# Fitting a minibinder to a bacterial nucleotidyltransferase

A tyrosine sits on one helix of this bacterial nucleotidyltransferase, offering a partner both a flat ring and a hydroxyl group. Further along the helix come a leucine and several glutamates, and the neighbouring strands mix hydrophobic side chains with acidic ones. This surface is the target for an 83-residue minibinder, which meets it with its first and third helices.

Target sequence: MNMPYGLLERDLEHILAAVKSLPEISQLVLFGSRAKGNFKTGSDVDLAIKGAEVNYETALKLAEILNEEKPLPYFFDVVHYEGVTEPRLIEHIDRVGVVLYSKDALRK

Starting binder sequence: SEEEKRRKQAHIVGIFTRRMKRYLSGLVSQGLISEETARGIFEEYLRKIGEALEEAPRMTDEEFYLRVRNIVREMREVANAAA

Structure prediction before any mutation:
Amino acid sequence: MNMPYGLLERDLEHILAAVKSLPEISQLVLFGSRAKGNFKTGSDVDLAIKGAEVNYETALKLAEILNEEKPLPYFFDVVHYEGVTEPRLIEHIDRVGVVLYSKDALRK
Amino acid sequence: SEEEKRRKQAHIVGIFTRRMKRYLSGLVSQGLISEETARGIFEEYLRKIGEALEEAPRMTDEEFYLRVRNIVREMREVANAAA
Repeated sequence: MNMPYGLLERDLEHILAAVKSLPEISQLVLFGSRAKGNFKTGSDVDLAIKGAEVNYETALKLAEILNEEKPLPYFFDVVHYEGVTEPRLIEHIDRVGVVLYSKDALRK
Repeated sequence: SEEEKRRKQAHIVGIFTRRMKRYLSGLVSQGLISEETARGIFEEYLRKIGEALEEAPRMTDEEFYLRVRNIVREMREVANAAA
């Protein structure tokens, strides 16, 4: 069974369903140790979200769904990509980020 | 307004405080750390959030969100190392 980034395929489906429930999110990007492939058991799932109407409140809401409402065995950190001001974090996301979801890929 | 900003700050803190409790409670229930160790870690990191709240009037909402996120991430690293 393939477990990309240490995420069960079933759990990835739940993550994507949560993202789709917030229609302002146009992209979901995995970053951090799981994207780099050097994660450990218990490593956070680091997610960046993009979208014209996305802000930190969107990131907070997605994190609530993933951490509090879903019975997922991970701890999720969510950031609003366009709101990140730390150059090192921006460079990290840009360099290692893996796009897990893109809303308008078929409609562009 | 300052009142709306304070409400947003309290909301952020509430969510991340619940995440800290959930993480620490999970380690205790697995027998990986003691309740006393979990309480000590929780109190230390709650104090750090309090310090961030004192600085919050000089931060944007995005900056405050990221600051609290980083505090809780550090808490999880310390707790995991103690396990």

Each mutant is made from the best design so far and compared with it. All structures and changes in binding here are computed predictions, not measurements.

## Lys8→Asn and Tyr23→Ile

In the binder's first helix, Lys8 forms a salt bridge with target Glu57, and Tyr23 rests against target Phe75. The form carrying Lys8→Asn and Tyr23→Ile is predicted to grip the target about as tightly as the start.

Asn8 gives up the salt bridge but touches and hydrogen-bonds to target Tyr56, whose backbone loses a hydrogen bond from binder Glu62. Ile23 still meets Phe75. Gains and losses may cancel, and the starting design stays.

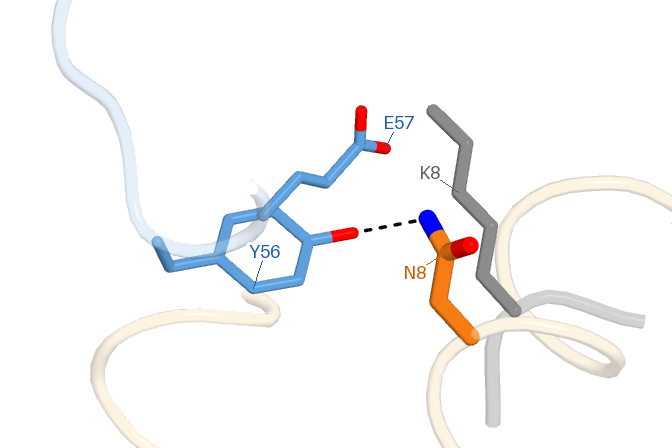
Lys8→Asn beside target Tyr56 and Glu57, with the old side chain in gray, the new one in orange and target residues in blue. Only one of the repeated predictions is pictured each time, with dashes for its possible hydrogen bonds; the discussion ignores those that don't recur across predictions.

## Tyr65→Ile

Tyr65, in the binder's third helix, lies against target Tyr56, Ala59 and Leu60 and hydrogen-bonds to the backbone of Val78. Relative to the best design so far, Tyr65→Ile is expected to bind worse.

The mutant has no reliable modelled placement on the target, so its contacts are unknown. A short, branched side chain plausibly cannot fill the space that the ring occupies.

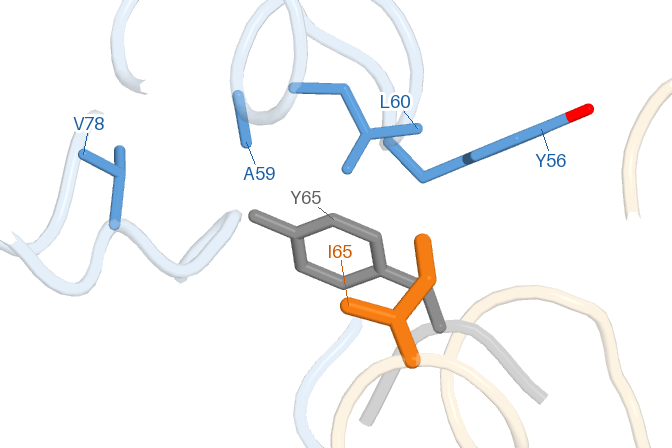
Tyr65→Ile with target Tyr56, Ala59, Leu60 and Val78.

## Arg19→Asn

Arg19, in the binder's first helix, touches target Asn67. Following Arg19→Asn, the target is predicted to be bound better than before.

Asn19 contacts target Phe75 instead. A compact, neutral side chain may settle here more easily than a long, charged one that has no salt bridge. The substitution is carried forward.

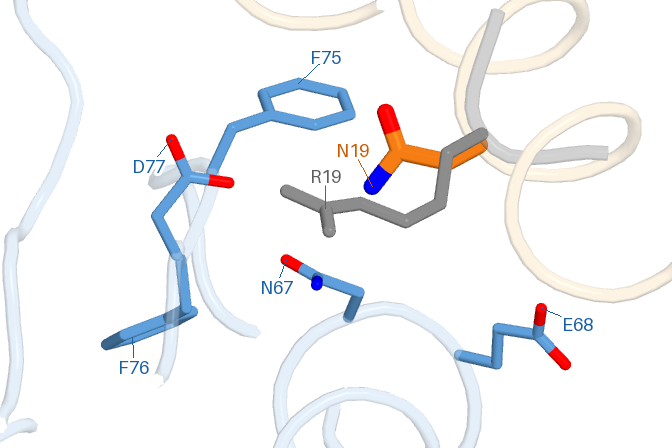
Arg19→Asn with target Asn67, Glu68, Phe75, Phe76 and Asp77.

## Asp61→Leu

The binder's Asp61, in the third helix, touches target Tyr56 and hydrogen-bonds to it. With Asp61→Leu, predicted binding rises.

Leu61 lies against the same tyrosine without the hydrogen bond, and binder Leu66 regains a contact with target Val79. A medium-sized hydrophobic group probably suits the ring better than a carboxylate, which is costly to take out of water. Leu61 joins Asn19 in the best design so far.

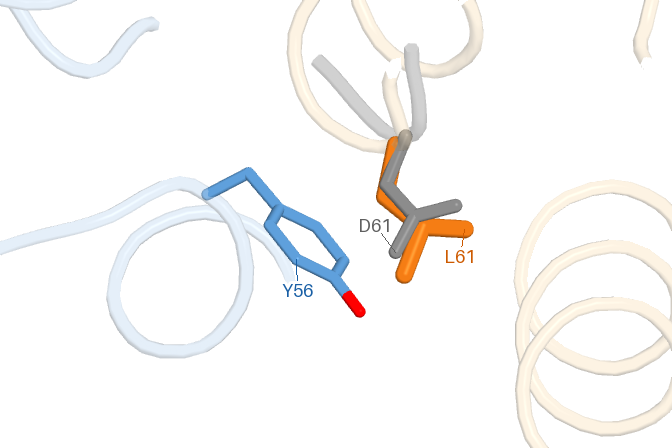
Asp61→Leu beside target Tyr56.

## Ile15→Lys and Leu66→Phe

Ile15 in the binder's first helix touches target Leu60, while Leu66 in the third touches Val79. The form with Ile15→Lys and Leu66→Phe is predicted to grip the target far less tightly.

Lys15 keeps Leu60 and adds a salt bridge to target Glu64, and Phe66 reaches target Val79, Val84 and Leu89. These richer contacts do not explain the loss. Putting a charge beside Leu60 may be costly, but this pair cannot separate the two effects.

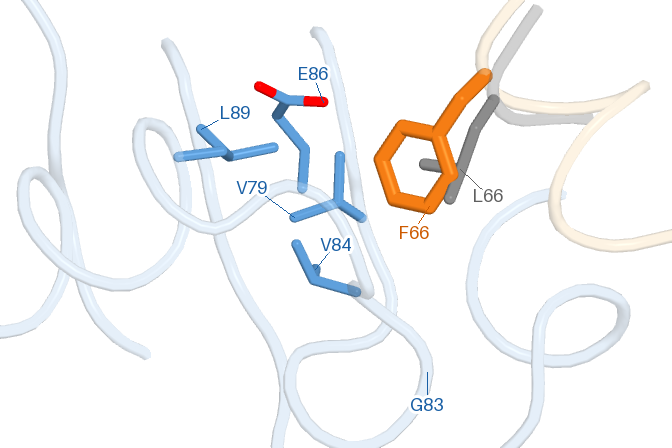
Leu66→Phe with target Val79, Gly83, Val84, Glu86 and Leu89.

## Ile15→Arg and Arg73→His

Binder Ile15, next to target Leu60, now changes together with Arg73, a third-helix residue that forms salt bridges with target Asp44, Asp46 and Asp77. Compared with the best design so far, Ile15→Arg with Arg73→His is expected to bind far worse.

Arg15 still touches Leu60 and pairs with target Glu64 and Glu68. His73 makes hydrogen bonds to Asp44 and Asp77, but no salt bridges. A mostly neutral histidine is probably a poor match for that acidic cluster, though the charge at position 15 could also contribute.

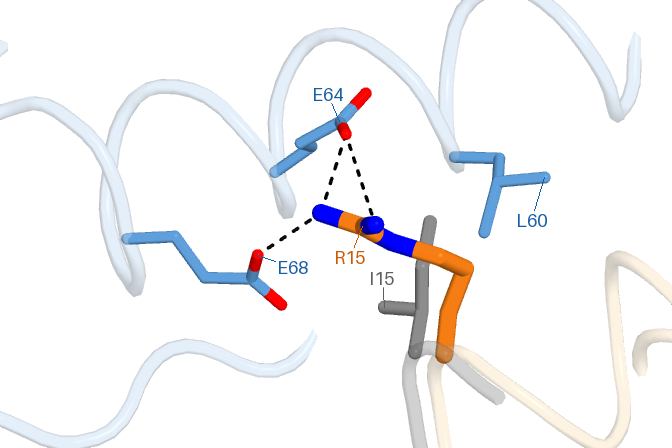
Ile15→Arg with target Leu60, Glu64 and Glu68.

## Leu61→Trp

Binder Leu61 leans on target Tyr56. After Leu61→Trp, the target is predicted to be bound far more weakly.

No dependable bound structure emerges for this mutant. The bulky indole may simply need more room than there is beside Tyr56, so hydrophobicity alone seems insufficient. Leucine stays.

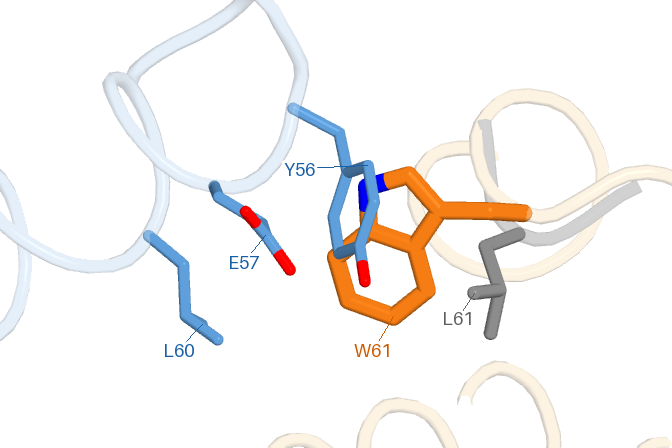
Leu61→Trp laid onto the earlier design's pose, with target Tyr56, Glu57 and Leu60.

## Lys8→His

Binder Lys8 pairs its positive charge with target Glu57. Given Lys8→His, computed binding drops.

His8 hydrogen-bonds to target Tyr56 and Glu57, and the salt bridge is gone. The lost charge may matter, but asparagine also removes it without an overall penalty when paired with Ile23. The shape of the histidine ring could therefore be part of the cost.

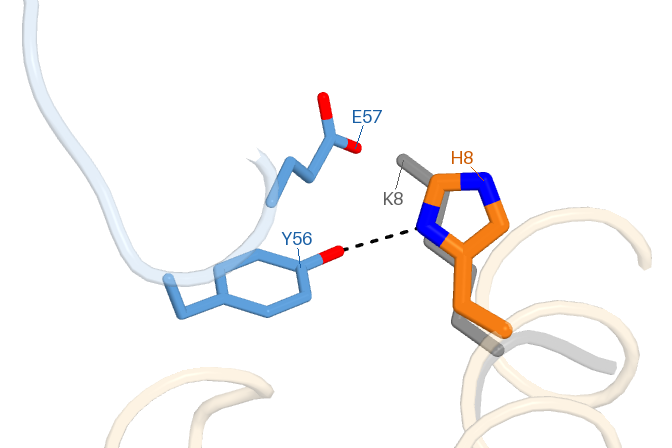
Lys8→His beside target Tyr56 and Glu57.

## Ile15→Phe and Arg73→Lys

Binder Ile15 touches only Leu60 on the target, and Arg73 engages Asp44, Asp46 and Asp77. The form with Ile15→Phe and Arg73→Lys is predicted to grip the target far more tightly.

Phe15 spreads along the target helix, over Leu60, Ala63, Glu64, Asn67 and Glu68. Lys73 preserves the aspartate salt bridges and also lies against Asp77. Elsewhere, binder His11 gains packing and a hydrogen bond with Glu64, while binder Arg76 loses its bridge to Asp77. The ring's broad coverage is a plausible source of the gain, although lysine may share the credit. Both substitutions are carried forward.

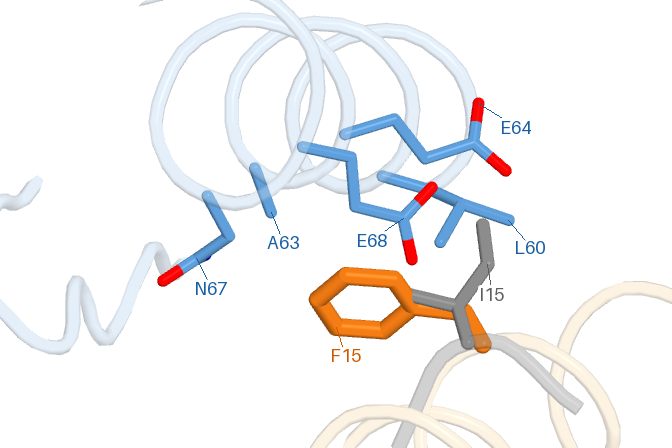
Ile15→Phe with target Leu60, Ala63, Glu64, Asn67 and Glu68.

## Phe15→Leu

The binder's Phe15 covers the target helix from Leu60 to Glu68. Relative to the best design so far, Phe15→Leu is expected to bind worse.

Leu15 retains Leu60 and Glu64 but no longer reaches Ala63, Asn67 or Glu68. Since Lys73 is unchanged, this suggests that the ring itself matters, and that a smaller hydrophobic side chain covers too little.

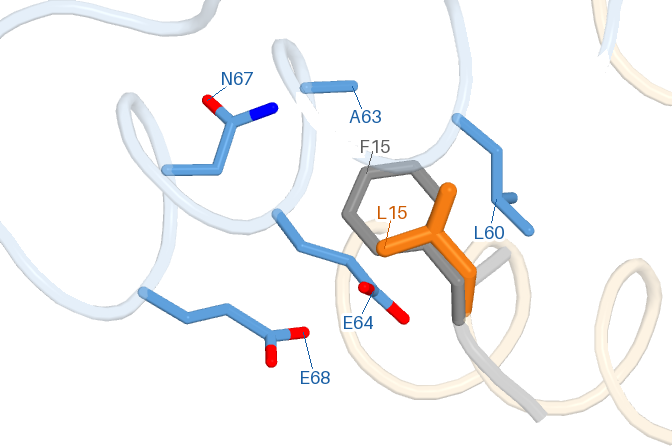
Phe15→Leu with target Leu60, Ala63, Glu64, Asn67 and Glu68.

## Phe15→Tyr

Phe15→Tyr adds a hydroxyl to the binder ring lying along that same helix. Following this change, the target is predicted to be bound about as well as before.

Tyr15 keeps most of the packing and hydrogen-bonds to target Asn67. Some contacts elsewhere disappear, including the salt bridge from binder Lys73 to target Asp77. The shared ring seems to do the work, and Phe15 stays.

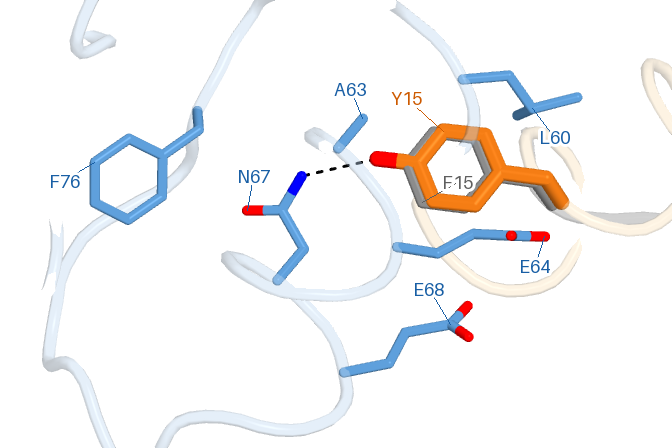
Phe15→Tyr with target Leu60, Ala63, Glu64, Asn67, Glu68 and Phe76.

## Tyr65→Phe

Binder Tyr65 combines packing against target Tyr56, Ala59 and Leu60 with a hydrogen bond to the Val78 backbone. With Tyr65→Phe, modelled binding stays roughly level.

Phe65 loses the hydrogen bond but keeps the same packing partners. Set beside the isoleucine mutant, this suggests that the ring is worth more than its hydroxyl. The best design so far retains tyrosine.

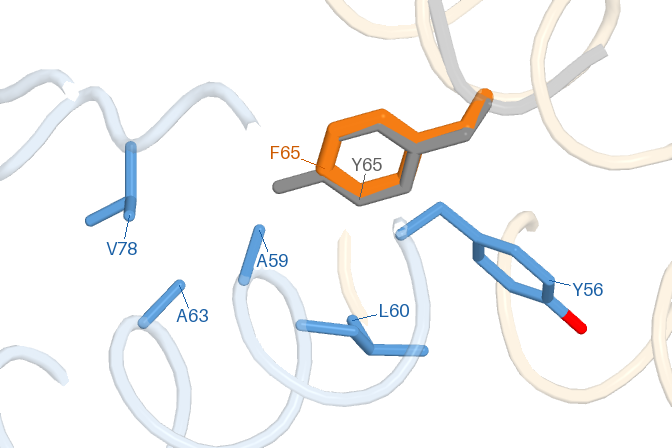
Tyr65→Phe with target Tyr56, Ala59, Leu60, Ala63 and Val78.

## Leu61→Ile and Arg76→Pro

On the binder's third helix, Leu61 contacts target Tyr56 and Arg76 forms a salt bridge with target Asp44. The form with Leu61→Ile and Arg76→Pro has a far weaker predicted grip.

Ile61 still touches Tyr56, but Pro76 makes no lasting contact, and binder Arg22 loses hydrogen bonds to target Asn67 and the Tyr74 backbone. Proline is the likelier culprit, as it removes a charge and lacks the backbone amide hydrogen that a helix relies on. Neither substitution is tested alone, however.

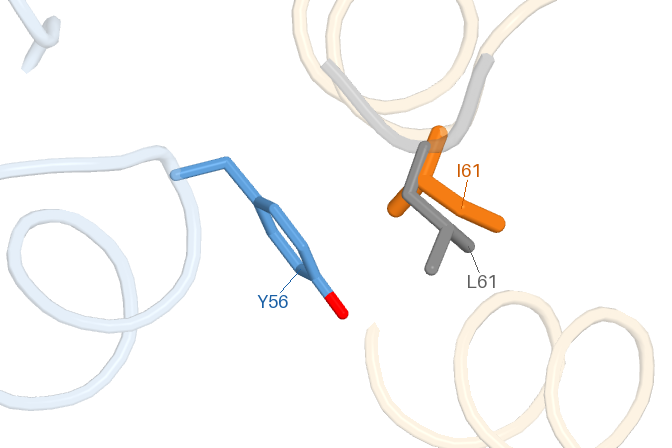
Leu61→Ile beside target Tyr56.

## His11→Phe and Tyr65→Trp

His11, in the binder's first helix, touches target Leu60 and Glu64 and hydrogen-bonds to the latter. Binder Tyr65 sits among target Tyr56, Ala59, Leu60 and Val78. Against the best design so far, His11→Phe with Tyr65→Trp is expected to bind far worse.

The modelled complex is too uncertain to show new contacts. Tryptophan may overfill its space, and phenylalanine cannot supply histidine's hydrogen bond. Either or both could be responsible.

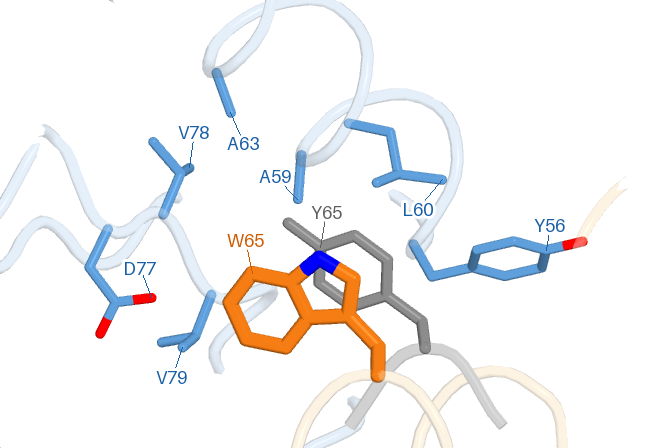
Tyr65→Trp with target Tyr56, Ala59, Leu60, Ala63, Asp77, Val78 and Val79.

## Leu66→Phe

Binder Leu66, which touches target Val79, now changes on its own. After Leu66→Phe, the target is predicted to be held about equally well.

Phe66 trades Val79 for target Val84 and Leu89, apparently an even exchange of hydrophobic contacts, so Leu66 stays. This points to Lys15 as the likelier problem in the earlier double mutant, though the surrounding design has since changed.

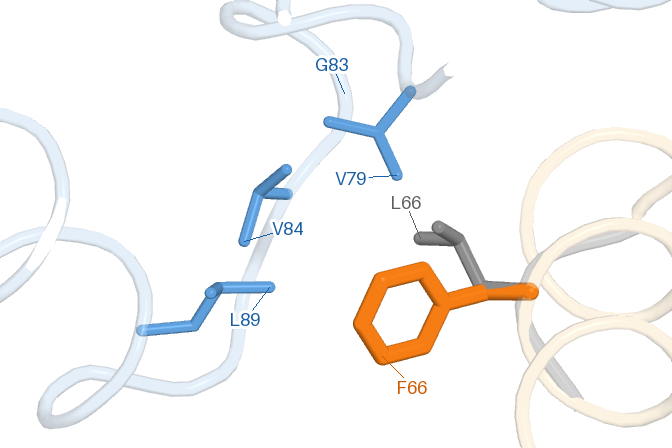
Leu66→Phe with target Val79, Gly83, Val84 and Leu89.

## Glu62→Gln

Glu62, in the binder's third helix, touches target Asn55 and Tyr56 and hydrogen-bonds to His80 and the Tyr56 backbone. Given Glu62→Gln, computed binding is little changed.

Gln62 turns to target Gly83, touching it and hydrogen-bonding to its backbone. The negative charge appears dispensable when another polar partner is within reach. Glu62 is retained.

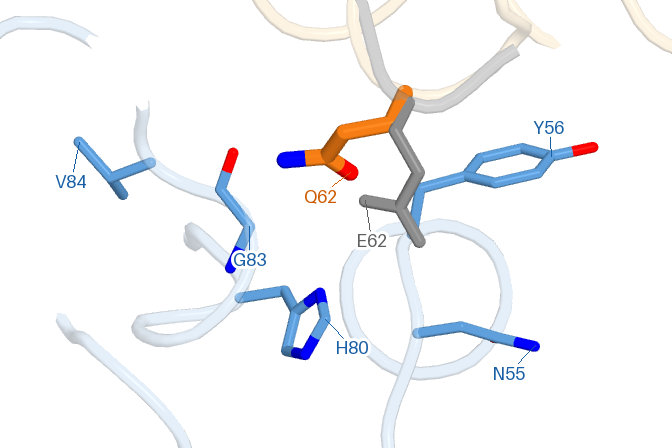
Glu62→Gln with target Asn55, Tyr56, His80, Gly83 and Val84.

## Tyr23→His

Binder Tyr23 rests on target Phe75. The Tyr23→His form is predicted to grip the target about as tightly.

His23 has no consistent partner, and binder Arg22 also lets go of Phe75 and loses hydrogen bonds nearby. Binder Arg76 comes into contact with Phe75, which may compensate. Tyr23 stays, although it seems replaceable.

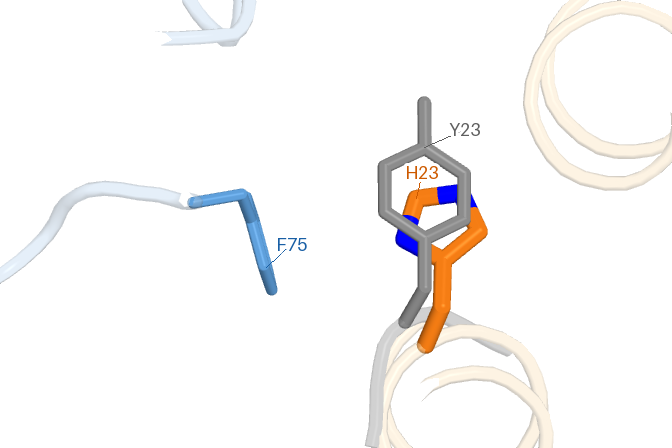
Tyr23→His beside target Phe75.

## Arg69→Ile

Arg69, in the binder's third helix, lies across target Asp77 and Val79 and forms a salt bridge with the aspartate. Relative to the best design so far, Arg69→Ile is expected to bind about the same.

Ile69 only touches Asp77, but binder Arg76 regains its salt bridge to that residue. Neighbouring positive charges may cover for the missing one. The substitution is not carried forward.

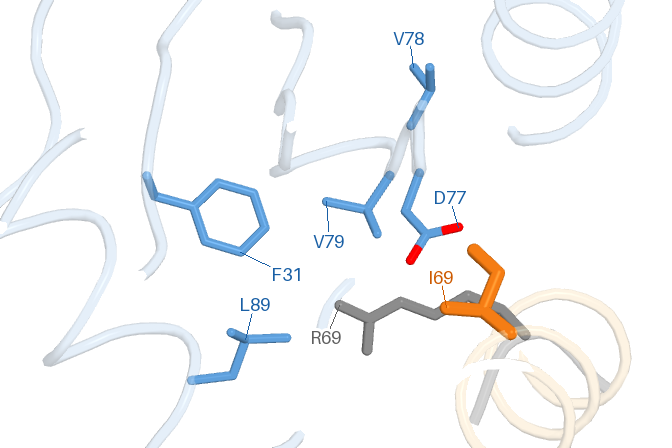
Arg69→Ile with target Phe31, Asp77, Val78, Val79 and Leu89.

## What this target wants from a binder

The top-ranked design carries Arg19→Asn, Asp61→Leu, Ile15→Phe and Arg73→Lys. It is predicted to bind far better than the start, and its interface is modelled with confidence.

Final binder sequence: SEEEKRRKQAHIVGFFTRNMKRYLSGLVSQGLISEETARGIFEEYLRKIGEALEEAPRMTLEEFYLRVRNIVKEMREVANAAA

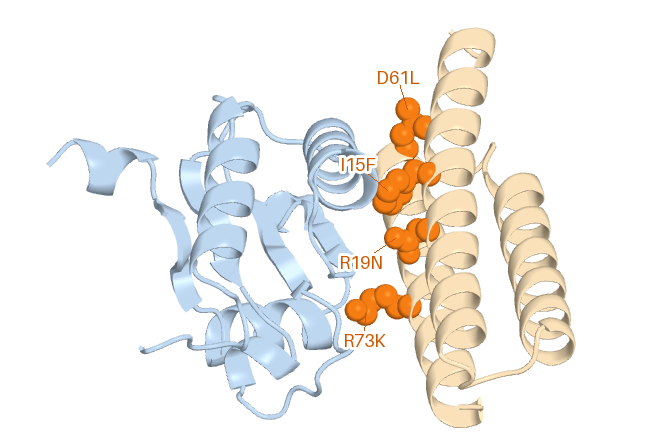
The whole final complex, with the target in pale blue, the binder in pale orange and side chains that differ from the start as orange spheres.

The predictions favor well-sized hydrophobic side chains against the target helix that bears Tyr56 and Leu60. Binder positions 15 and 65 each do best with phenylalanine or tyrosine, and position 61 with leucine. Around this core, they favor lysine at position 8, opposite target Glu57, and a positive charge at position 73, facing Asp44, Asp46 and Asp77, though position 73 is never varied alone. Asparagine ranks above arginine at position 19, but it has no steady contact in the final complex, so its benefit may be indirect.

Binder positions 23, 62, 66 and 69 tolerate the single substitutions tried, despite the contacts they make. The predictions argue against smaller aliphatic side chains at 15 or 65, tryptophan or aspartate at 61, and histidine at 8. With less certainty, because the evidence comes from double mutants, they also disfavor a positive charge at 15, histidine at 73, proline at 76, and phenylalanine at 11 together with tryptophan at 65.